# Editing a nanobody against LuxU

The target was the phosphorelay protein LuxU from Vibrio.

Target sequence: MIKYRIDEALFQKSTGAEFTSNKGIHFRRLAVSGLKALHADVIEQSYSNKTLAHRLKGIVSACGLNDVASVCQKLELYDGVLNEKRTRKIISDMALNSICSLSI

Starting nanobody, numbered sequentially rather than by an antibody scheme: EVQLVESGGGLVQPGGSLRLSCAASGFTFSLYVMYWVRQAPGKGLEWVSEIFSDGDLTKYADSVEGRFTISRDNAKNTLYLQMNSLRPEDTAVYYCAKLNFSLSGGRIYFGSRGQGTLVTVSS

Structure prediction before any mutation:
């Protein structure tokens, strides 16, 4: 498991709460729950990679995971050009590592 | 396809009780944080209660805490709201909702909700 760098200033701007505050911890728990559900959808192949990348970007952007959001934007933009299996693996790995990075 | 079907609303007198149900299908219910929200006549949506996927964490709006109890049965794909000590101010259409993050801007968004069930609290 890899822990990503979190931009805590952006986290506070996006959520209205400090990363380690009670309200911040609640938001992180919600984000982790959303990421777990997303990861299950990745494994079950329930949605296109473009949709999965867009959903992942939405969660991680709110959480200050700037590098993950940037990769998700590229995966979404270049859908149809990229290898589908490799892209799904990247989304899966980023979802799991984002869970690790936000977990209490 | 995500489907959420609320039931159990009706007309009750102040101080009465109702139990709302939400039948869920089209997604793995046991993995999702679920919500009750409500919309009083002429008002916007108001968050009421939240329950985490295994039922271990619950939260309530200040206006309902102590009177309402959220619960879930993951084996039956069903969400519940027990409403006690009802007041005229609780009159609203009640919706269950699945947690969903906004696909733009990173906001939390209740994009999947049912048709609602009307609760009227009146003498």
């Amino acid at each position: 498991m890899i822990k990503y760098r979190i931009d805590e200033a952006l986290f506070q701007k996006s959520t209205g709460a400090e990363f380690t505050s009670n309200k911040g911890i609640h938001f992180r728990r919600l984000a982790v729950s959303g990421l777990k559900a997303l990861h299950a959808d990745v494994i079950e192949q329930s949605y296109s990679n473009k949709t999965l990348a867009h959903r992942l970007k939405g969660i991680v952007s709110a959480c200050g995971l700037n590098d993950v959001a940037s990769v998700c934007q590229k995966l979404e933009l270049y859908d149809g050009v990229l290898n589908e299996k490799r892209t799904r693996k990247i989304i899966s790995d980023m979802a799991l590592n984002s869970i690790c990075s936000l977990s209490i | 396809e995500v489907q959420l079907v609320e039931s159990g609303g009706g007309l009750v007198q102040p101080g009465g009780s109702l139990r709302l149900s939400c039948a869920a299908s089209g997604f793995t219910f046991s993995l999702y944080v679920m919500y009750w929200v409500r919309q009083a006549p002429g008002k916007g949506l108001e968050w009421v209660s939240e329950i985490f996927s295994d039922g271990d964490l619950t939260k309530y709006a200040d206006s309902v805490e102590g009177r309402f109890t959220i619960s879930r049965d993951n084996a039956k794909n069903t969400l519940y709201l027990q409403m006690n000590s009802l007041r005229p101010e609780d009159t609203a259409v009640y919706y269950c909702a699945k947690l969903n993050f906004s696909l733009s801007g990173g906001r939390i968004y209740f994009g999947s909700r049912g048709q609602g069930t009307l609760v009227t609290v009146s003498s």

All structures and binding outcomes described here were predicted by computation, and none was measured.

## Step 1: E50V

With E50V engineered into the binder, the target was predicted to find it a looser partner. Binder E50, in CDR2, had hydrogen-bonded to target H26. Valine's side chain cannot make that bond, which may explain why the variant had no reliable docking position. The starting design remained the baseline.

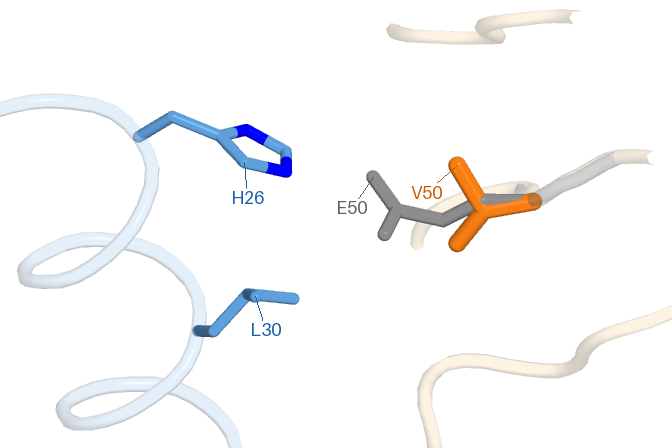
E50V overlaid on the earlier pose, with the old side chain gray, the new one orange, and target H26 and L30 blue. In every panel, a dashed line is a polar contact in that particular model; the description keeps to bonds found in a majority of the models.

## Step 2: F101I

Following F101I, the binder was expected to bind more weakly. Its CDR3 residue F101 had rested against target F27, L30, A31 and I59, a hydrophobic patch. Isoleucine is also hydrophobic, but probably could not cover that surface as a broad ring did. The complex became uncertain, and the edit was dropped.

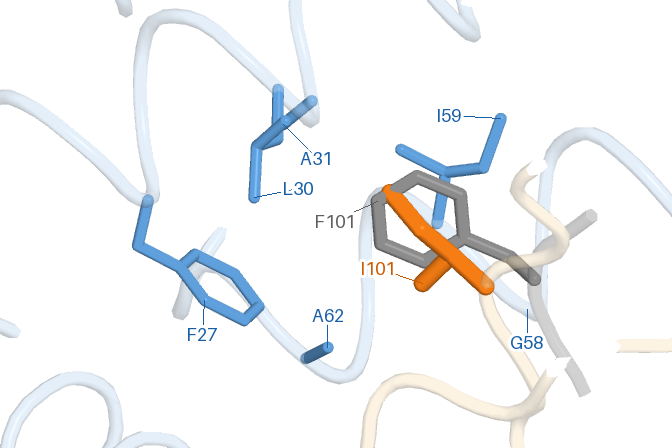
F101I beside target F27, L30, A31 and I59.

## Step 3: Y32M + Y35M

Two edits were made in CDR1, Y32M + Y35M, and predicted binding declined. Binder Y32 had packed against target A37, while binder Y35 only grazed target L30. Flexible methionines may have replaced the rings poorly, but no dependable pose emerged, and neither edit could be blamed alone. Both tyrosines stayed.

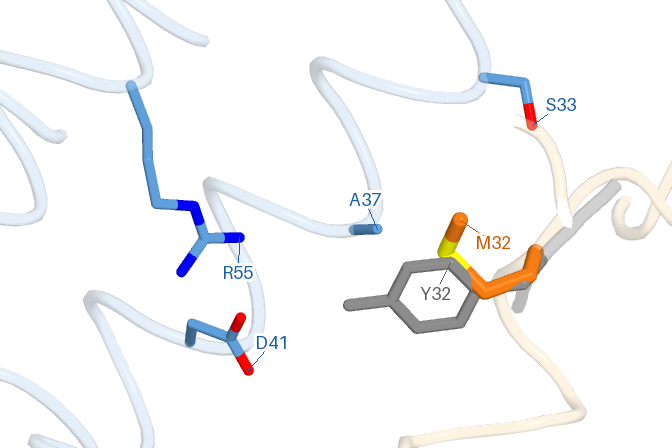
Y32M near target S33, A37, D41 and R55.

## Step 4: T28Y

Once T28Y was in the sequence, computed affinity was lower. Binder T28, in CDR1, had made no consistent contact with the target, and the variant could not be placed with confidence. The contacts did not explain this loss, and the baseline stood.

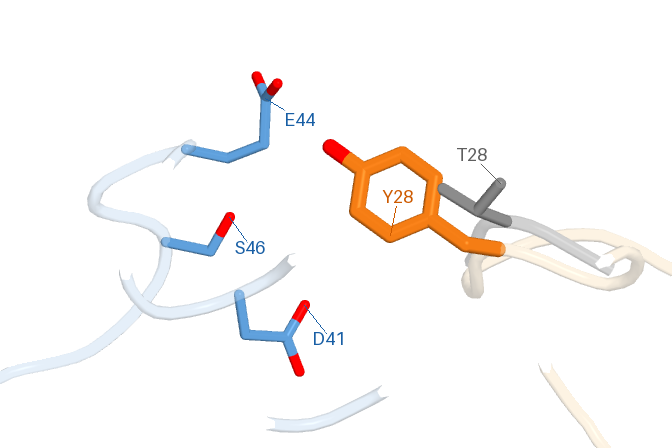
T28Y with target D41, E44 and S46.

## Step 5: L103R

With L103R built in, the binder became a tighter predicted partner. Its CDR3 leucine had lain against target H54, and arginine kept that packing while adding a hydrogen bond to the same residue. A long aliphatic stem ending in hydrogen-bond donors plausibly suited this partly polar spot. L103R entered the baseline.

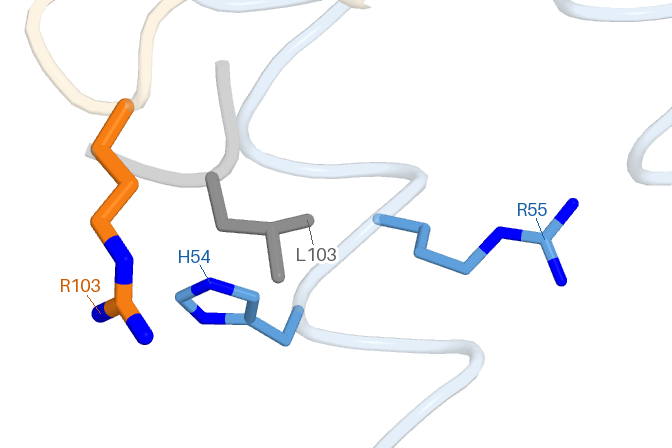
L103R beside target H54 and R55.

## Step 6: F52L

Following F52L, modelled binding was far weaker. Binder F52, in CDR2, had spanned target H26, R29 and L30. The smaller leucine probably could not match the ring's coverage of this helical surface, and no convincing complex formed in the prediction. F52 was retained.

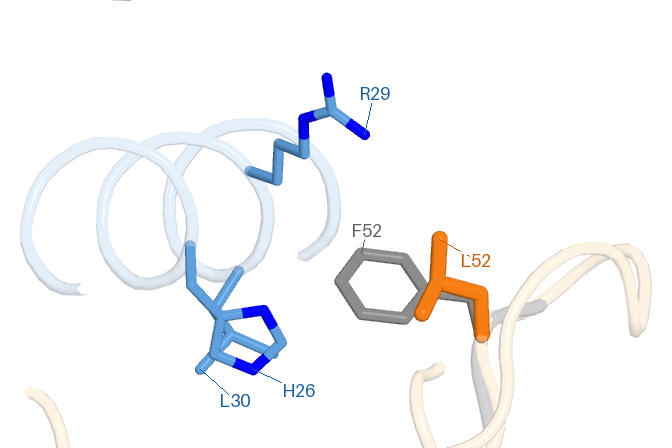
F52L overlaid on the earlier pose, with target H26, R29 and L30.

## Step 7: V33F + L99F

The binder received V33F + L99F, and the predicted outcome was a steep decline. Its V33 in CDR1 and L99 in CDR3 had both packed against target L30. Two bulkier rings may have overcrowded that shared space, although the variant's placement was too uncertain to show it. Neither edit was kept.

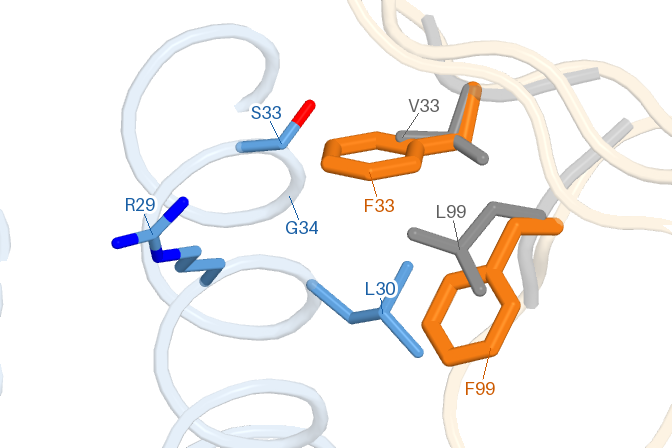
V33F + L99F overlaid on the earlier pose, with target R29, L30, S33 and G34.

## Step 8: L31R + G111D

Once L31R + G111D were in place, predicted affinity was higher. Binder L31, in CDR1, had touched target A37. Arginine instead lay along target A40 and formed salt bridges with target D41 and E44. Binder position 111, in CDR3, made no lasting contact before or after, and binder R103 lost its packing against target H54.

Pairing a positive charge with the acidic patch was the likeliest source of the gain, though this step did not separate the edits. Both joined L103R in the baseline.

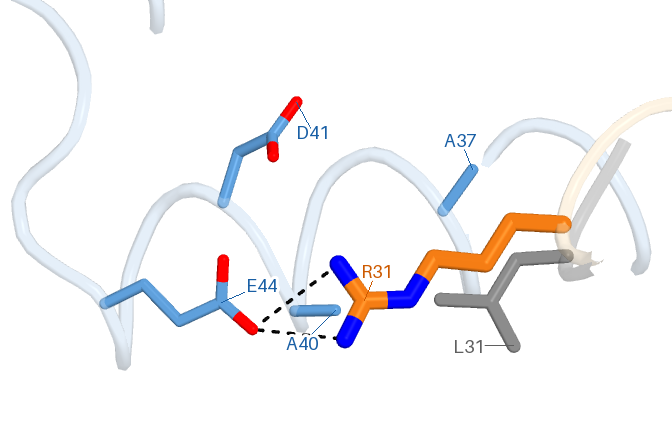
L31R beside target A37, A40, D41 and E44.

## Step 9: V33T

With V33T introduced, the target was expected to find the binder a much looser partner. Binder V33 had sat against target L30, and the variant lacked a trustworthy pose. Threonine is close to valine in shape but swaps a methyl for a hydroxyl, so the loss suggested a cost for burying a polar group there. The baseline kept valine.

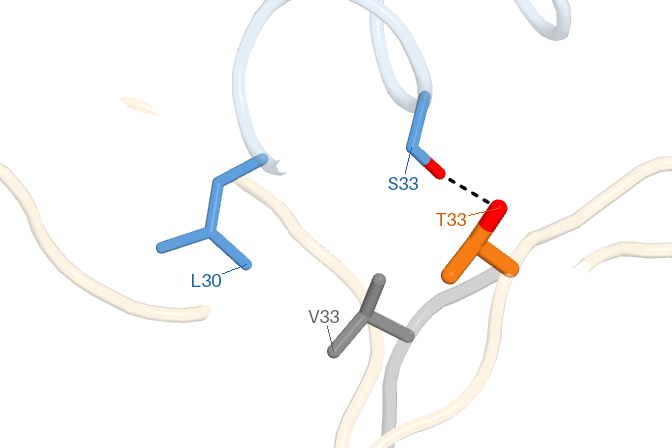
V33T near target L30 and S33.

## Step 10: R31I

Following R31I, the binder was predicted to bind far more weakly. Isoleucine touched target A37 but gave up the packing with target A40 and the salt bridges to D41 and E44. Binder R103 regained its packing against target H54, evidently without compensating. Because binder D111 was still present, this step showed that R31 mattered in its own right, and it stayed.

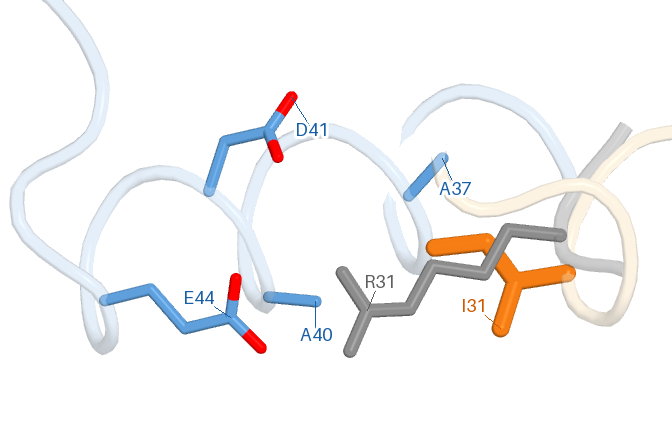
R31I with target A37, A40, D41 and E44.

## Step 11: Y32F + L99D

The edits Y32F + L99D were made, and computed binding fell sharply. Binder Y32 had contacted target A37, and binder L99 had contacted target L30; afterward, the docking was unreliable. Putting a charged aspartate against leucine seemed the harsher change, but losing the tyrosine hydroxyl could also have contributed. Both edits were discarded.

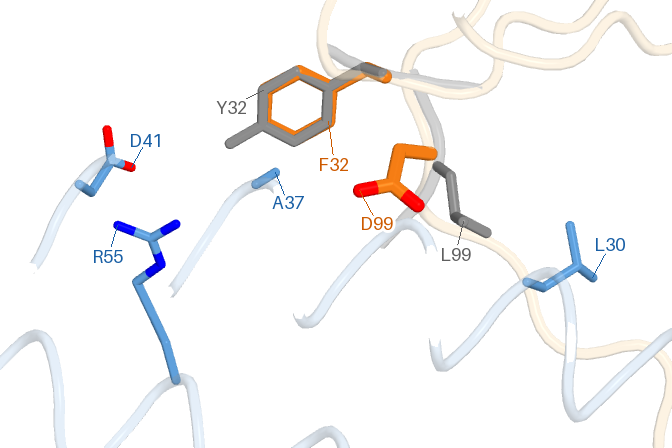
Y32F + L99D overlaid on the earlier pose, with target L30, A37, D41 and R55.

## Step 12: I108W

Once I108W was in the sequence, expected affinity was much lower. Binder I108, in CDR3, had nestled against target F27. Tryptophan offered more hydrophobic surface but may have been too large for the space, and no well-defined binding position emerged. The baseline was unchanged.

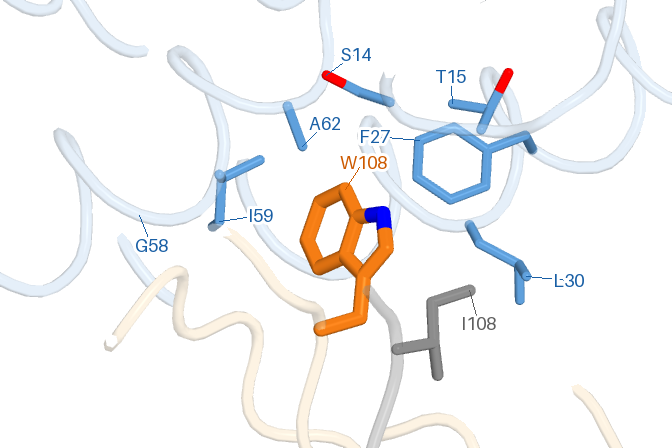
I108W among target residues including S14, F27, L30, I59 and A62.

## Step 13: F52W

With F52W engineered in, the binder was a far looser partner in the prediction. Its phenylalanine's packing against target H26, R29 and L30 gave way to an uncertain complex. Since leucine had also fared badly, this position seemed to depend on phenylalanine's particular size and shape. F52 stayed again.

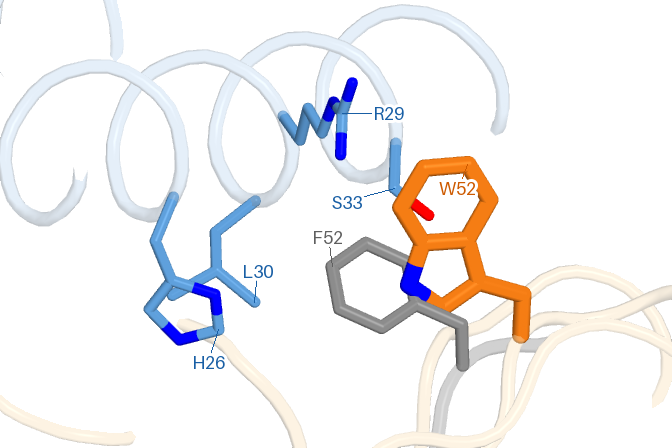
F52W beside target H26, R29, L30 and S33.

## Step 14: S53P

Following S53P, the binder was modelled as binding more strongly. Serine and proline at this CDR2 position both merely brushed target S33, and neighbouring binder F52 lost its packing against target H26, so the contacts did not account for the gain. Proline restricts the backbone and may have steadied a favorable loop shape. S53P was carried into the baseline.

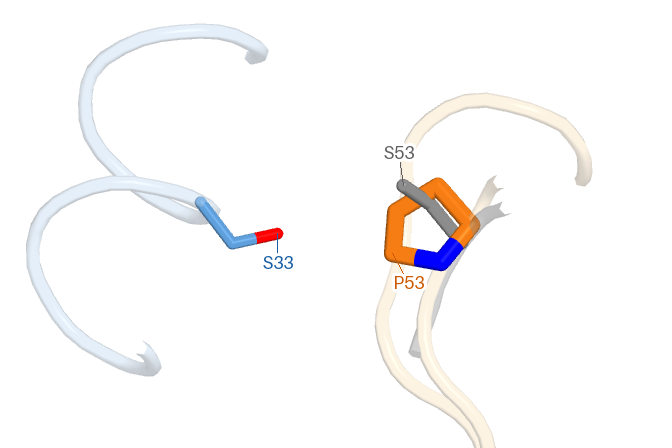
S53P near target S33.

## Step 15: Y32L

The edit Y32L was made, and the result was a large decline in predicted binding. In this baseline, binder Y32 both packed against target A37 and hydrogen-bonded to target R55. Leucine has neither ring nor hydroxyl, which probably explained why the variant could not be reliably placed. Tyrosine was retained.

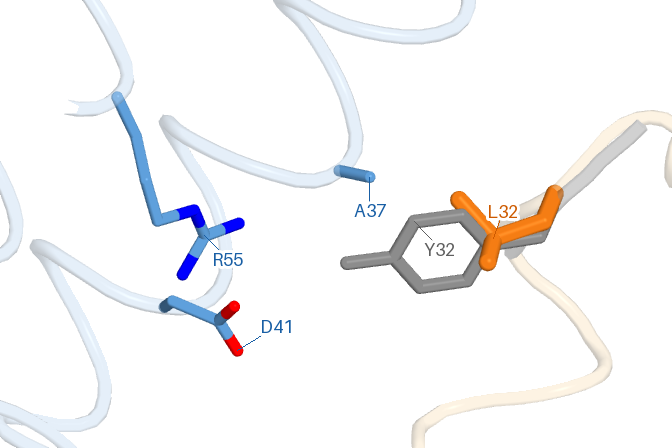
Y32L overlaid on the earlier pose, with target A37, D41 and R55.

## Step 16: Y35S + R107Y

Once Y35S + R107Y were present, modelled affinity was lower. Binder position 35 lost its glancing contact with target L30, while binder position 107, in CDR3, traded a faint touch on target S14 for one on A62. Such marginal contacts explained little, though binder Y35 may have supported the surrounding loops. Neither edit was adopted.

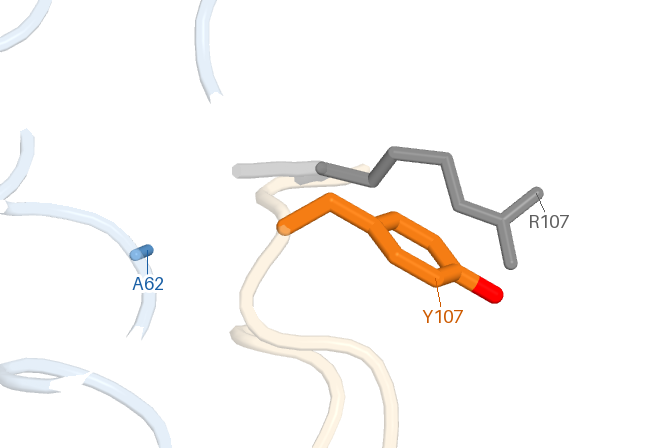
R107Y near target A62.

## The best design

The best design carried L31R + S53P + L103R + G111D. Its predicted binding was far better than that of the start, and its interface was modelled with confidence.

Final sequence: EVQLVESGGGLVQPGGSLRLSCAASGFTFSRYVMYWVRQAPGKGLEWVSEIFPDGDLTKYADSVEGRFTISRDNAKNTLYLQMNSLRPEDTAVYYCAKLNFSRSGGRIYFDSRGQGTLVTVSS

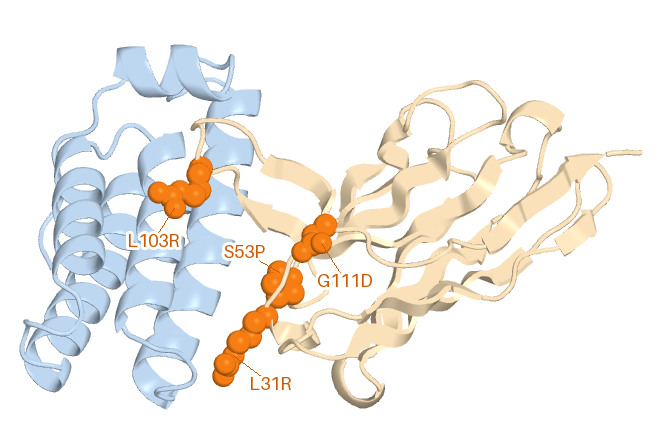
The final complex, with the target pale blue, the binder pale orange, and side chains that differ from the start as orange spheres.

## What LuxU wants from a binder

The predictions favored a closely fitted hydrophobic center. Binder V33, F52 and L99 gathered around target L30, with F52 also reaching target R29 and S33. Binder F101 covered target F27, A31 and I59, and binder I108 joined it against F27. The preferred side chains were phenylalanine at 52 and 101, and aliphatic ones at 33, 99 and 108, although 99 was edited only in pairs.

Around that center, they favored matched polar groups. In the final model, binder R31 packed against target A37 and A40 and formed a salt bridge with E44. Binder Y32 rested on target A37 and hydrogen-bonded to R55, while binder E50 hydrogen-bonded to target H26, which binder K59 also touched. Arginine was preferred at binder position 103, beside target H54, though only its packing persisted in the final model. Proline was preferred at binder position 53, perhaps for loop shape.

The predictions disfavored enlarging the binder's central side chains, shrinking its phenylalanines, or placing polar groups against target L30. They also argued against replacing binder Y32 or E50, or removing the positive charge that faced the target's acidic patch.